The target is a G3E family GTPase from Paenibacillus.

Target sequence: MEGHHHHHEDDVRSIVLQETRPLDLEKVNRIINEWLVEHSYDLYRYKGILNVKAIKNRVVFQGVHMISGIDADREWNEGEDRTSRIVLIGRNFDEEWFRSRFSECAIKEANS

Starting nanobody, numbered sequentially along the chain: EVQLVESGGGLVQAGGSLRLSCVASGITIRNRILAWYRQPPGNERDWVATISGGETDYADSVKGRFTVSRDNAKNTLYLQMNSLEPEDTATYYCWDFNSNIWGQGTLVTVSS

Folding the sequences together gives this model.
Amino acid sequence: MEGHHHHHEDDVRSIVLQETRPLDLEKVNRIINEWLVEHSYDLYRYKGILNVKAIKNRVVFQGVHMISGIDADREWNEGEDRTSRIVLIGRNFDEEWFRSRFSECAIKEANS
Amino acid sequence: EVQLVESGGGLVQAGGSLRLSCVASGITIRNRILAWYRQPPGNERDWVATISGGETDYADSVKGRFTVSRDNAKNTLYLQMNSLEPEDTATYYCWDFNSNIWGQGTLVTVSS
């Protein structure tokens, strides 16, 4: 019986990116387009809820090759955890690279 | 095919008011995340205001003086600018976050 080195379409995996800081409006748009254009062959879909500085609502998006389902959802509730989360589904992607690029979208908070 | 066309710019005295319009075609502005930006002469483009899901947010420098709104029936985004200051002199652009499309801009000059 052959060993366990058989690869199938089951190389598909998901990762979750998280960022607790508010995201910059333009950087979010730029990074999402970068993912759609430069990584579309590796990313099958993505879905997220984002806390964007200039937007008081939860920003909900999901995409396949391009952003098609961006909505301003309900407002964030008082005291709600405003962590931004994106689920990426695909294959052969560098998780560390995606995490780094996502964190670059965060706004540097001023010290009080 | 998406187009945003700004209008309403001009020369105004300090303390005066202007209302800018951004007429959209190829999209319906209801439910979209839309923003106003401005580019002062010789400077980088700066965020001014965002409207999303009925909520608005503003840059600190314009808060209380500028109001963003939309008229879904006319497919038009507005920026009401009151108590204008010479520092508000800039080319004003509307931007559709969902499609990443910019208008051509309308020049506002505030004289002292």
């Amino acid at each position: 019986m052959e060993g366990h080195h058989h690869h199938h379409e089951d190389d598909v995996r998901s990762i979750v990116l998280q960022e607790t800081r508010p995201l910059d409006l333009e950087k979010v748009n730029r990074i999402i387009n970068e993912w759609l254009v430069e990584h579309s062959y590796d990313l099958y879909r993505y879905k997220g809820i984002l806390n964007v500085k200039a937007i008081k609502n939860r920003v909900v998006f999901q995409g396949v090759h391009m952003i098609s389902g961006i909505d301003a959802d309900r407002e964030w509730n008082e005291g709600e955890d405003r962590t931004s989360r994106i689920v990426l589904i695909g294959r052969n992607f560098d998780e560390e690279w995606f995490r780094s690029r996502f964190s670059e979208c965060a706004i540097k908070e001023a010290n009080s | 095919e998406v187009q945003l066309v700004e209008s309403g710019g001009g020369l105004v005295q300090a303390g005066g008011s202007l209302r800018l319009s951004c007429v959209a075609s190829g999209i319906t502005i209801r439910n979209r995340i839309l923003a106003w930006y401005r580019q002062p002469p010789g400077n980088e483009r700066d965020w001014v205001a965002t409207i999303s899901g009925g909520e608005t947010d503003y840059a600190d420098s314009v808060k209380g003086r500028f109001t963003v709104s939309r008229d879904n029936a006319k497919n038009t985004l507005y920026l009401q600018m009151n108590s204008l200051e010479p520092e508000d002199t800039a080319t004003y652009y509307c931007w559709d976050f969902n499609s990443n499309i910019w208008g051509q801009g309308t020049l506002v000059t505030v004289s002292s």

All structures and binding outcomes described here were computed rather than measured.

The first mutant was S52A/N98Y/N100F. The binder's S52, in CDR2, had hydrogen-bonded to target N57, while N98 and N100, in CDR3, had bonded to the target's I70 backbone and N29, respectively. Predicted binding was greatly reduced. No reliable pose emerged, perhaps because aromatic rings could not replace the small polar groups, though no edit could be blamed individually.

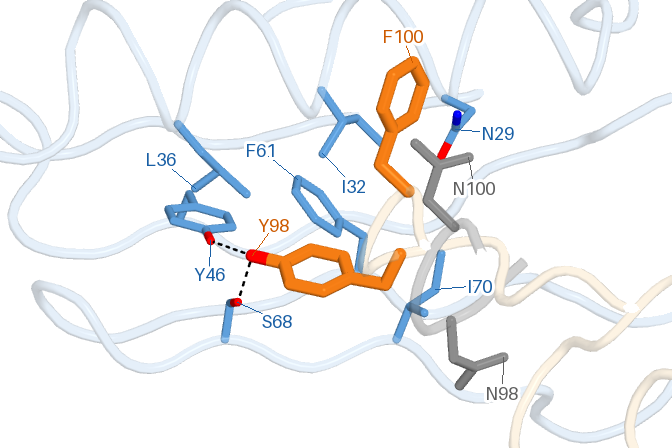
N98Y and N100F near target N29, I32 and I70, with old side chains gray, new ones orange and target residues blue. Only one of the repeated predictions is pictured each time, with dashes for its possible hydrogen bonds; the text goes by what most predictions agree on, which may be fewer bonds.

S52A was next made alone, removing the hydroxyl that bonded to target N57. Predicted binding was essentially unchanged. The alanine only grazed target I55, N57 and A72, and binder Y37 lost its hydrogen bond to target E26. The serine appeared dispensable, which pointed to the CDR3 edits as the cause of the earlier loss.

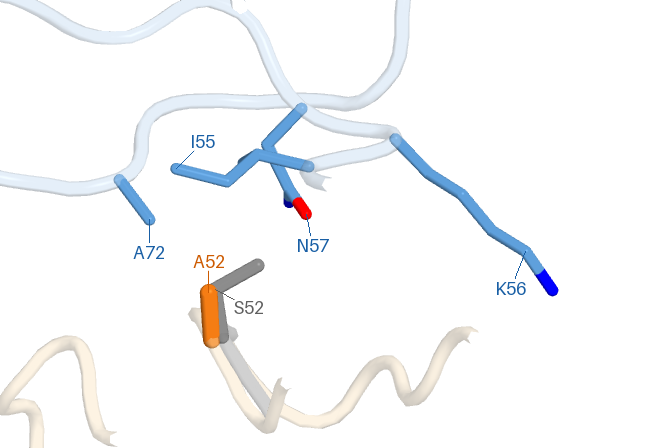
S52A beside target I55, K56, N57 and A72.

E55K/T56D/D57W altered a stretch of CDR2. Binder E55 had lain against target K56 and the like-charged E75, T56 had bonded to K56 through its backbone, and D57 had touched A54 and K56. The result was a large predicted loss. The complex could not be modelled with confidence; a lysine and a bulky tryptophan may have sat poorly beside the target's K56.

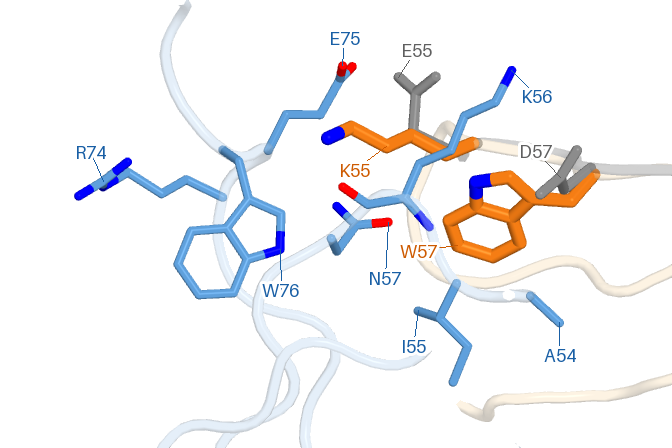
D57W and E55K overlaid on the earlier pose, near target A54, K56 and E75.

S52D put an acid in place of the serine bonded to target N57. Predicted affinity was lower. The aspartate rested against target K56 in a shifted pose, where binder Y37 bonded to target D24 instead of E26 and binder E44 paired with target R30. Since alanine had been tolerated, the added charge or size was the likelier problem.

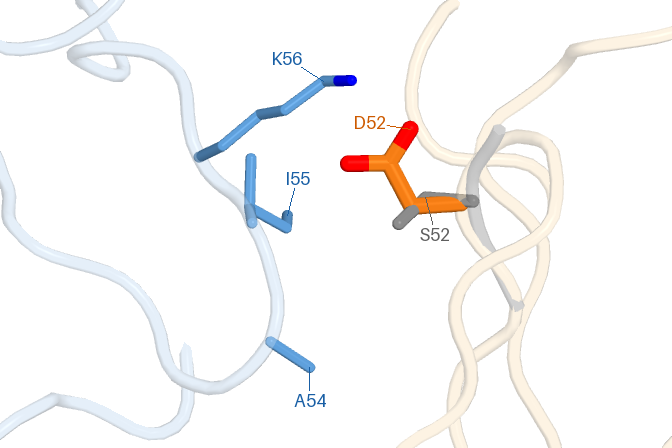
S52D near target A54, I55 and K56, with the old binder overlaid on the new pose.

G53R added a long side chain to CDR2, where glycine had scarcely reached target N57 and A72. Predicted binding was improved, and this mutant became the incumbent. The arginine lay against A72 and hydrogen-bonded to the backbone of target D73, apparently extending the interface along that strand.

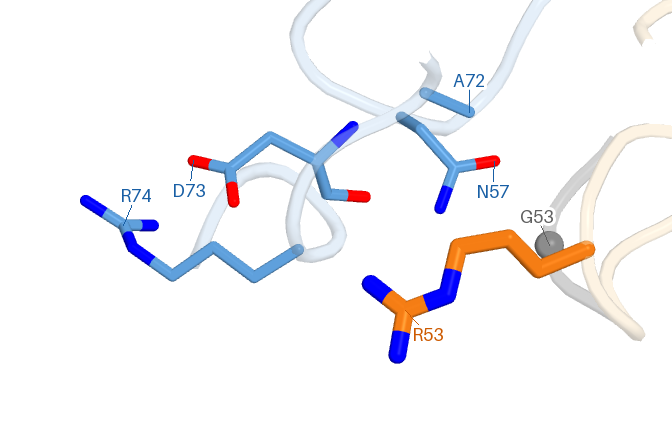
G53R beside target N57, A72, D73 and R74.

R53T exchanged that arginine, with its contacts to target A72 and D73, for a short, branched residue. Predicted affinity fell sharply. Threonine only brushed A72, and binder Y37 no longer rested on target E26. Like glycine, threonine probably lacked the reach to engage the strand.

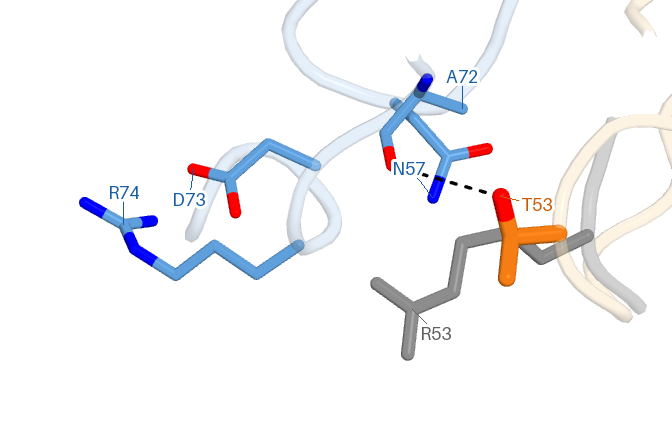
R53T beside target N57, A72, D73 and R74.

I33S/E55S/N98R touched every CDR. In the incumbent, I33 of CDR1 lay against target I55, V59 and A72, E55 bonded to target N57 near E75, and N98 bonded to the I70 backbone. A large predicted loss followed. No dependable pose was found. Stripping hydrophobic surface from position 33 was a plausible cause, although the edits were not separated.

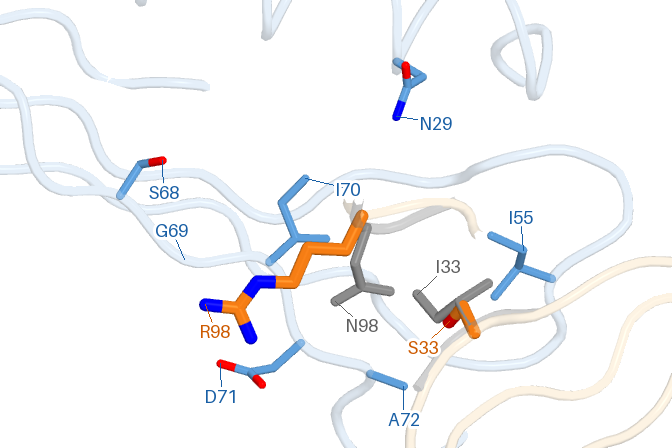
I33S and N98R overlaid on the earlier pose, near target I55, I70 and A72.

In T56I/F97N, the replaced threonine had made a backbone bond to target K56. The phenylalanine, in CDR3, had covered L25, V28 and N29 of the target's helix and I70 of a strand, also bonding to N29 through its backbone. Predicted binding was severely reduced, with no trustworthy pose. Asparagine probably could not fill this largely nonpolar site, but T56I may have contributed.

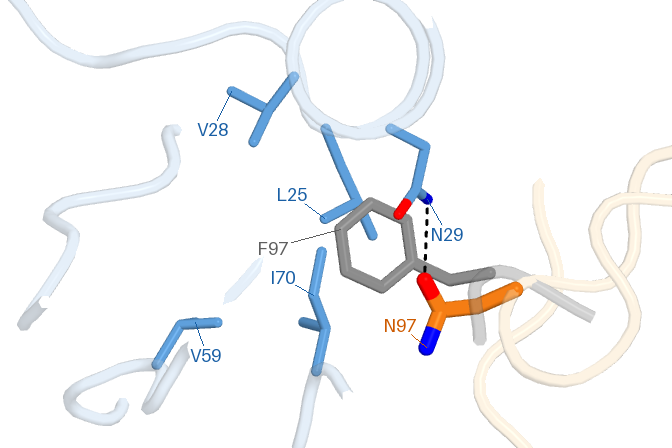
F97N among target L25, V28, N29, V59 and I70.

S52A/E55S/F97W replaced the serine and glutamate bonded to target N57, together with the phenylalanine lying between helix and strand. Predicted affinity was higher, and all three edits entered the incumbent. W97 kept the old contacts, reached target V59 and bonded to the L25 backbone. S55 bonded to target N57 and E75, removing a pairing of like charges. Binder R53 gained a bond to the target's A72 backbone, while N100 lost its bond to N29. Since S52A had earlier been neutral, the fuller packing, the charge relief or both probably explained the gain.

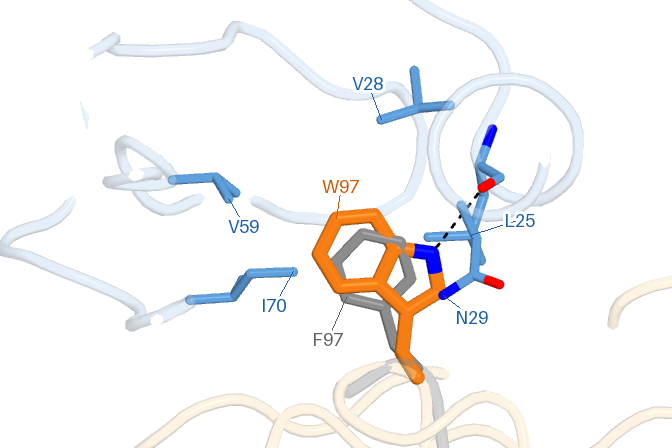
F97W among target L25, V28, N29, V59 and I70.

A52I/S55Y/D57K enlarged three CDR2 residues. A52 had been in faint contact with target I55, N57 and A72, S55 had bonded to N57 and E75, and D57 had touched A54 and K56. Predicted binding dropped steeply. No pose was convincing. Crowding, or repulsion between the new lysine and target K56, could have been responsible.

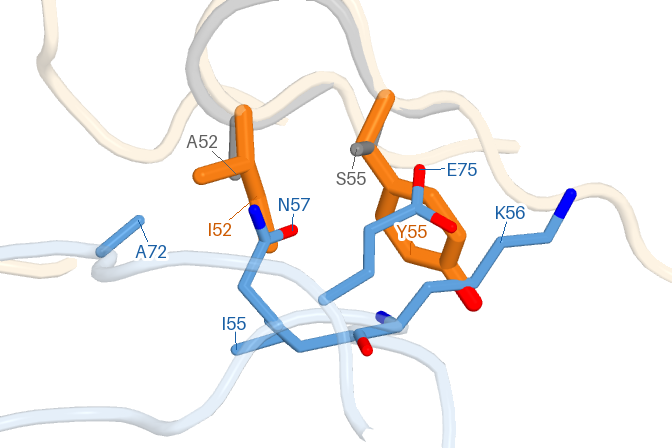
S55Y and A52I overlaid on the earlier pose, near target I55, N57, A72 and E75.

I33W/T50Y/N98F introduced aromatic rings. I33 had rested on target I55, V59 and A72, while T50, in CDR2, and N98 had bonded to the target backbone at A54 and I70, respectively. Predicted affinity was much lower. The pose shifted: W33 spread across the nonpolar patch and Y50 met target I55 and A72, but F98 only skimmed S68. The bonds from positions 50 and 98 vanished, and binder Y37 left target L25 and E26. The extra bulk seemed to displace the binder.

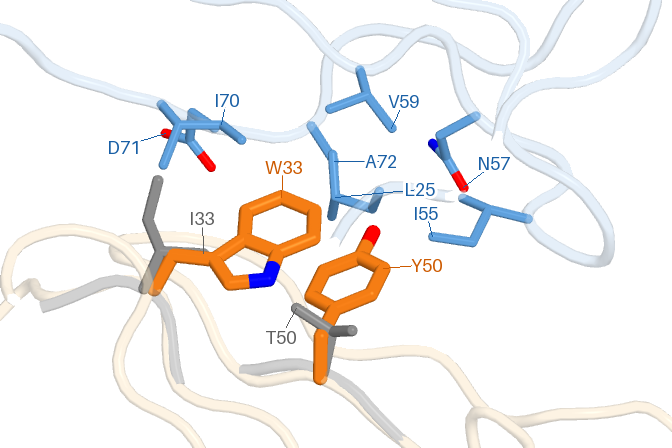
I33W and T50Y near target I55, V59, I70 and A72, with the old binder overlaid on the new pose.

N98T removed the amide bonded to the target's I70 backbone. Predicted binding stayed about level, and the edit was not kept. Threonine made little contact with I70 and binder D57 left target A54, but binder N100 regained its bond to N29. The I70 bond was apparently expendable with a small replacement.

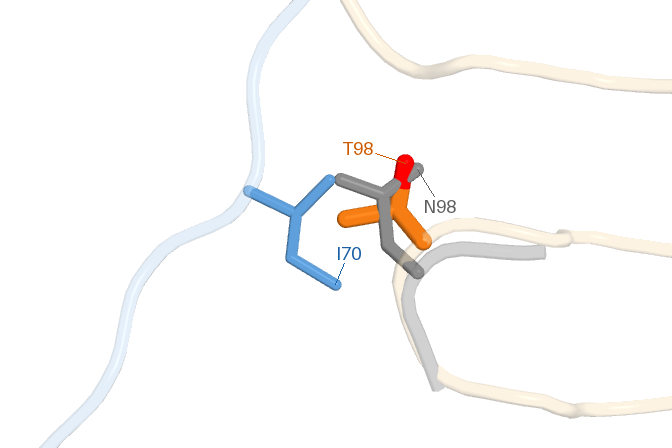
N98T beside target I70.

I33D placed a charge where isoleucine had met target I55, V59 and A72. This brought a large predicted loss. No reliable complex was obtained, probably because burying a carboxylate against nonpolar side chains costs it water without supplying a partner.

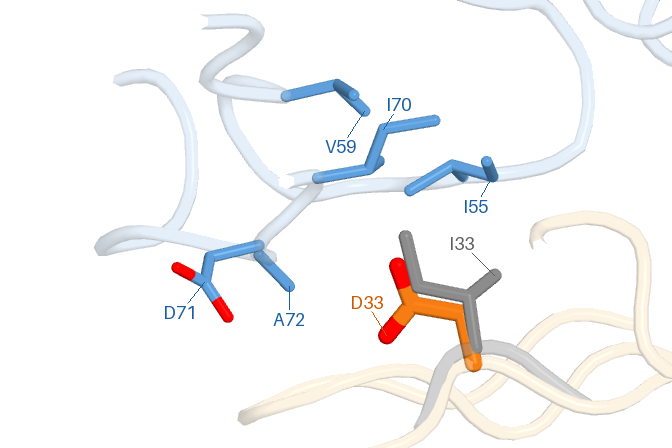
I33D overlaid on the earlier pose, near target I55, V59, I70 and A72.

N100I replaced the CDR3 asparagine resting against target N29. Predicted binding was strongly reduced. Isoleucine hardly met target N29 and N33. Binder W97 picked up target V52 and I55 but lost its bond to L25, while Y37 lost its bond and W95 its packing with target E26. A branched, nonpolar residue may have unsettled CDR3 against this polar part of the helix.

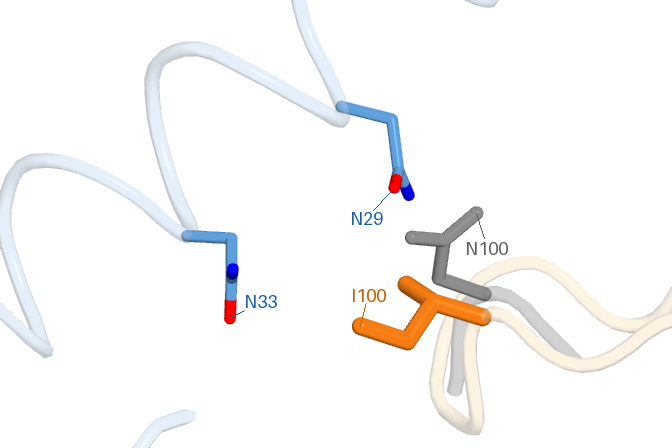
N100I beside target N29 and N33.

R32H/G54E changed a CDR1 residue and a CDR2 residue, neither in steady contact with the target. A predicted gain resulted, and both edits joined the incumbent. The new residues made no lasting contact either, while binder Y37 lost its bond to target E26 and D57 its contact with A54. The contacts did not explain the gain.

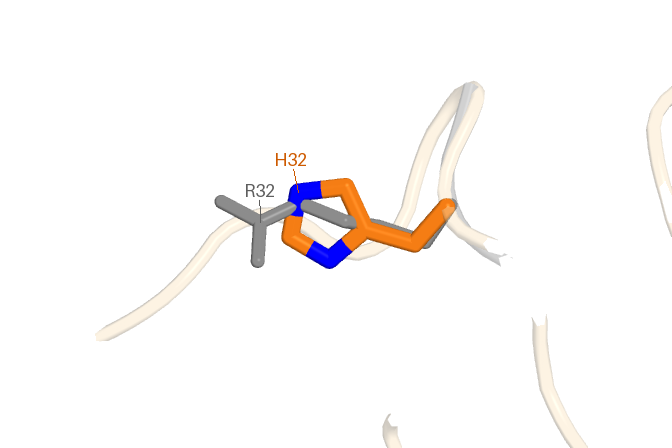
R32H, with no target residue close enough to be drawn.

D57N neutralized the binder aspartate lying against target K56. Predicted affinity was about the same, so the incumbent stood. The asparagine touched target A54 and K56 and bonded to the backbone of K53 and A54. These bonds may merely have offset the lost attraction to the lysine.

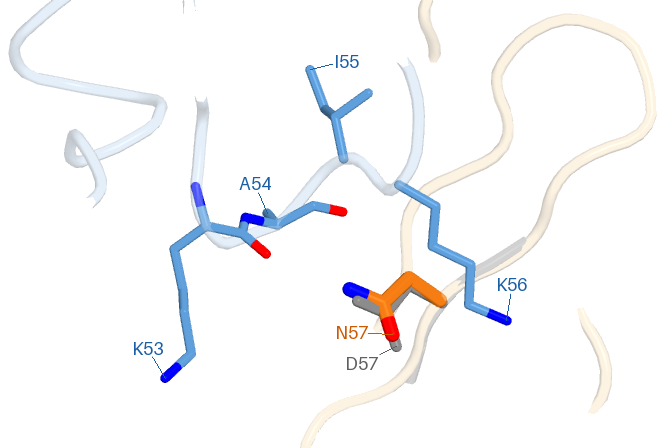
D57N beside target K53, A54, I55 and K56.

The best design overall carried R32H/S52A/G53R/G54E/E55S/F97W. Its interface was modelled with confidence, and its predicted affinity was far higher than that of the starting nanobody.

Final sequence: EVQLVESGGGLVQAGGSLRLSCVASGITIRNHILAWYRQPPGNERDWVATIARESTDYADSVKGRFTVSRDNAKNTLYLQMNSLEPEDTATYYCWDWNSNIWGQGTLVTVSS

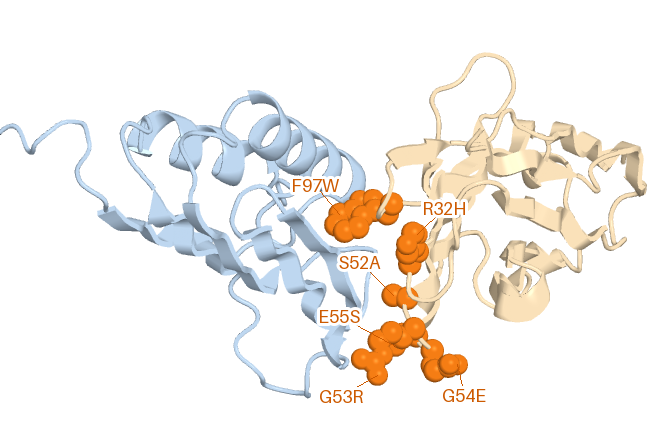
The final complex, with the target pale blue, the binder pale orange and side chains that differ from the start as orange spheres.

The predictions favored a nonpolar center: a large aromatic at binder position 97, with tryptophan covering target L25, V28, V59 and I70, and isoleucine at 33 against target I55, V59 and A72. Around it, they favored a long arginine at 53 reaching the target's A72 strand, a small neutral residue at 52, and asparagine at 100 beside target N29. Serine at 55 suited target N57 and E75, though its effect was never isolated. In the final model, binder Y37 and W95 lay against target L25 and E26, framework R45 formed a salt bridge with E26, and W47, T50 and T56 held the target's A54 to K56 loop. Binder positions 57 and 98 tolerated modest polar replacements.

The predictions disfavored an acid at binder position 33 or 52, a short side chain at 53 and isoleucine at 100. Mutants that added several bulky residues together also had much lower predicted affinity, suggesting that this target rewarded extra size only where there was room for it.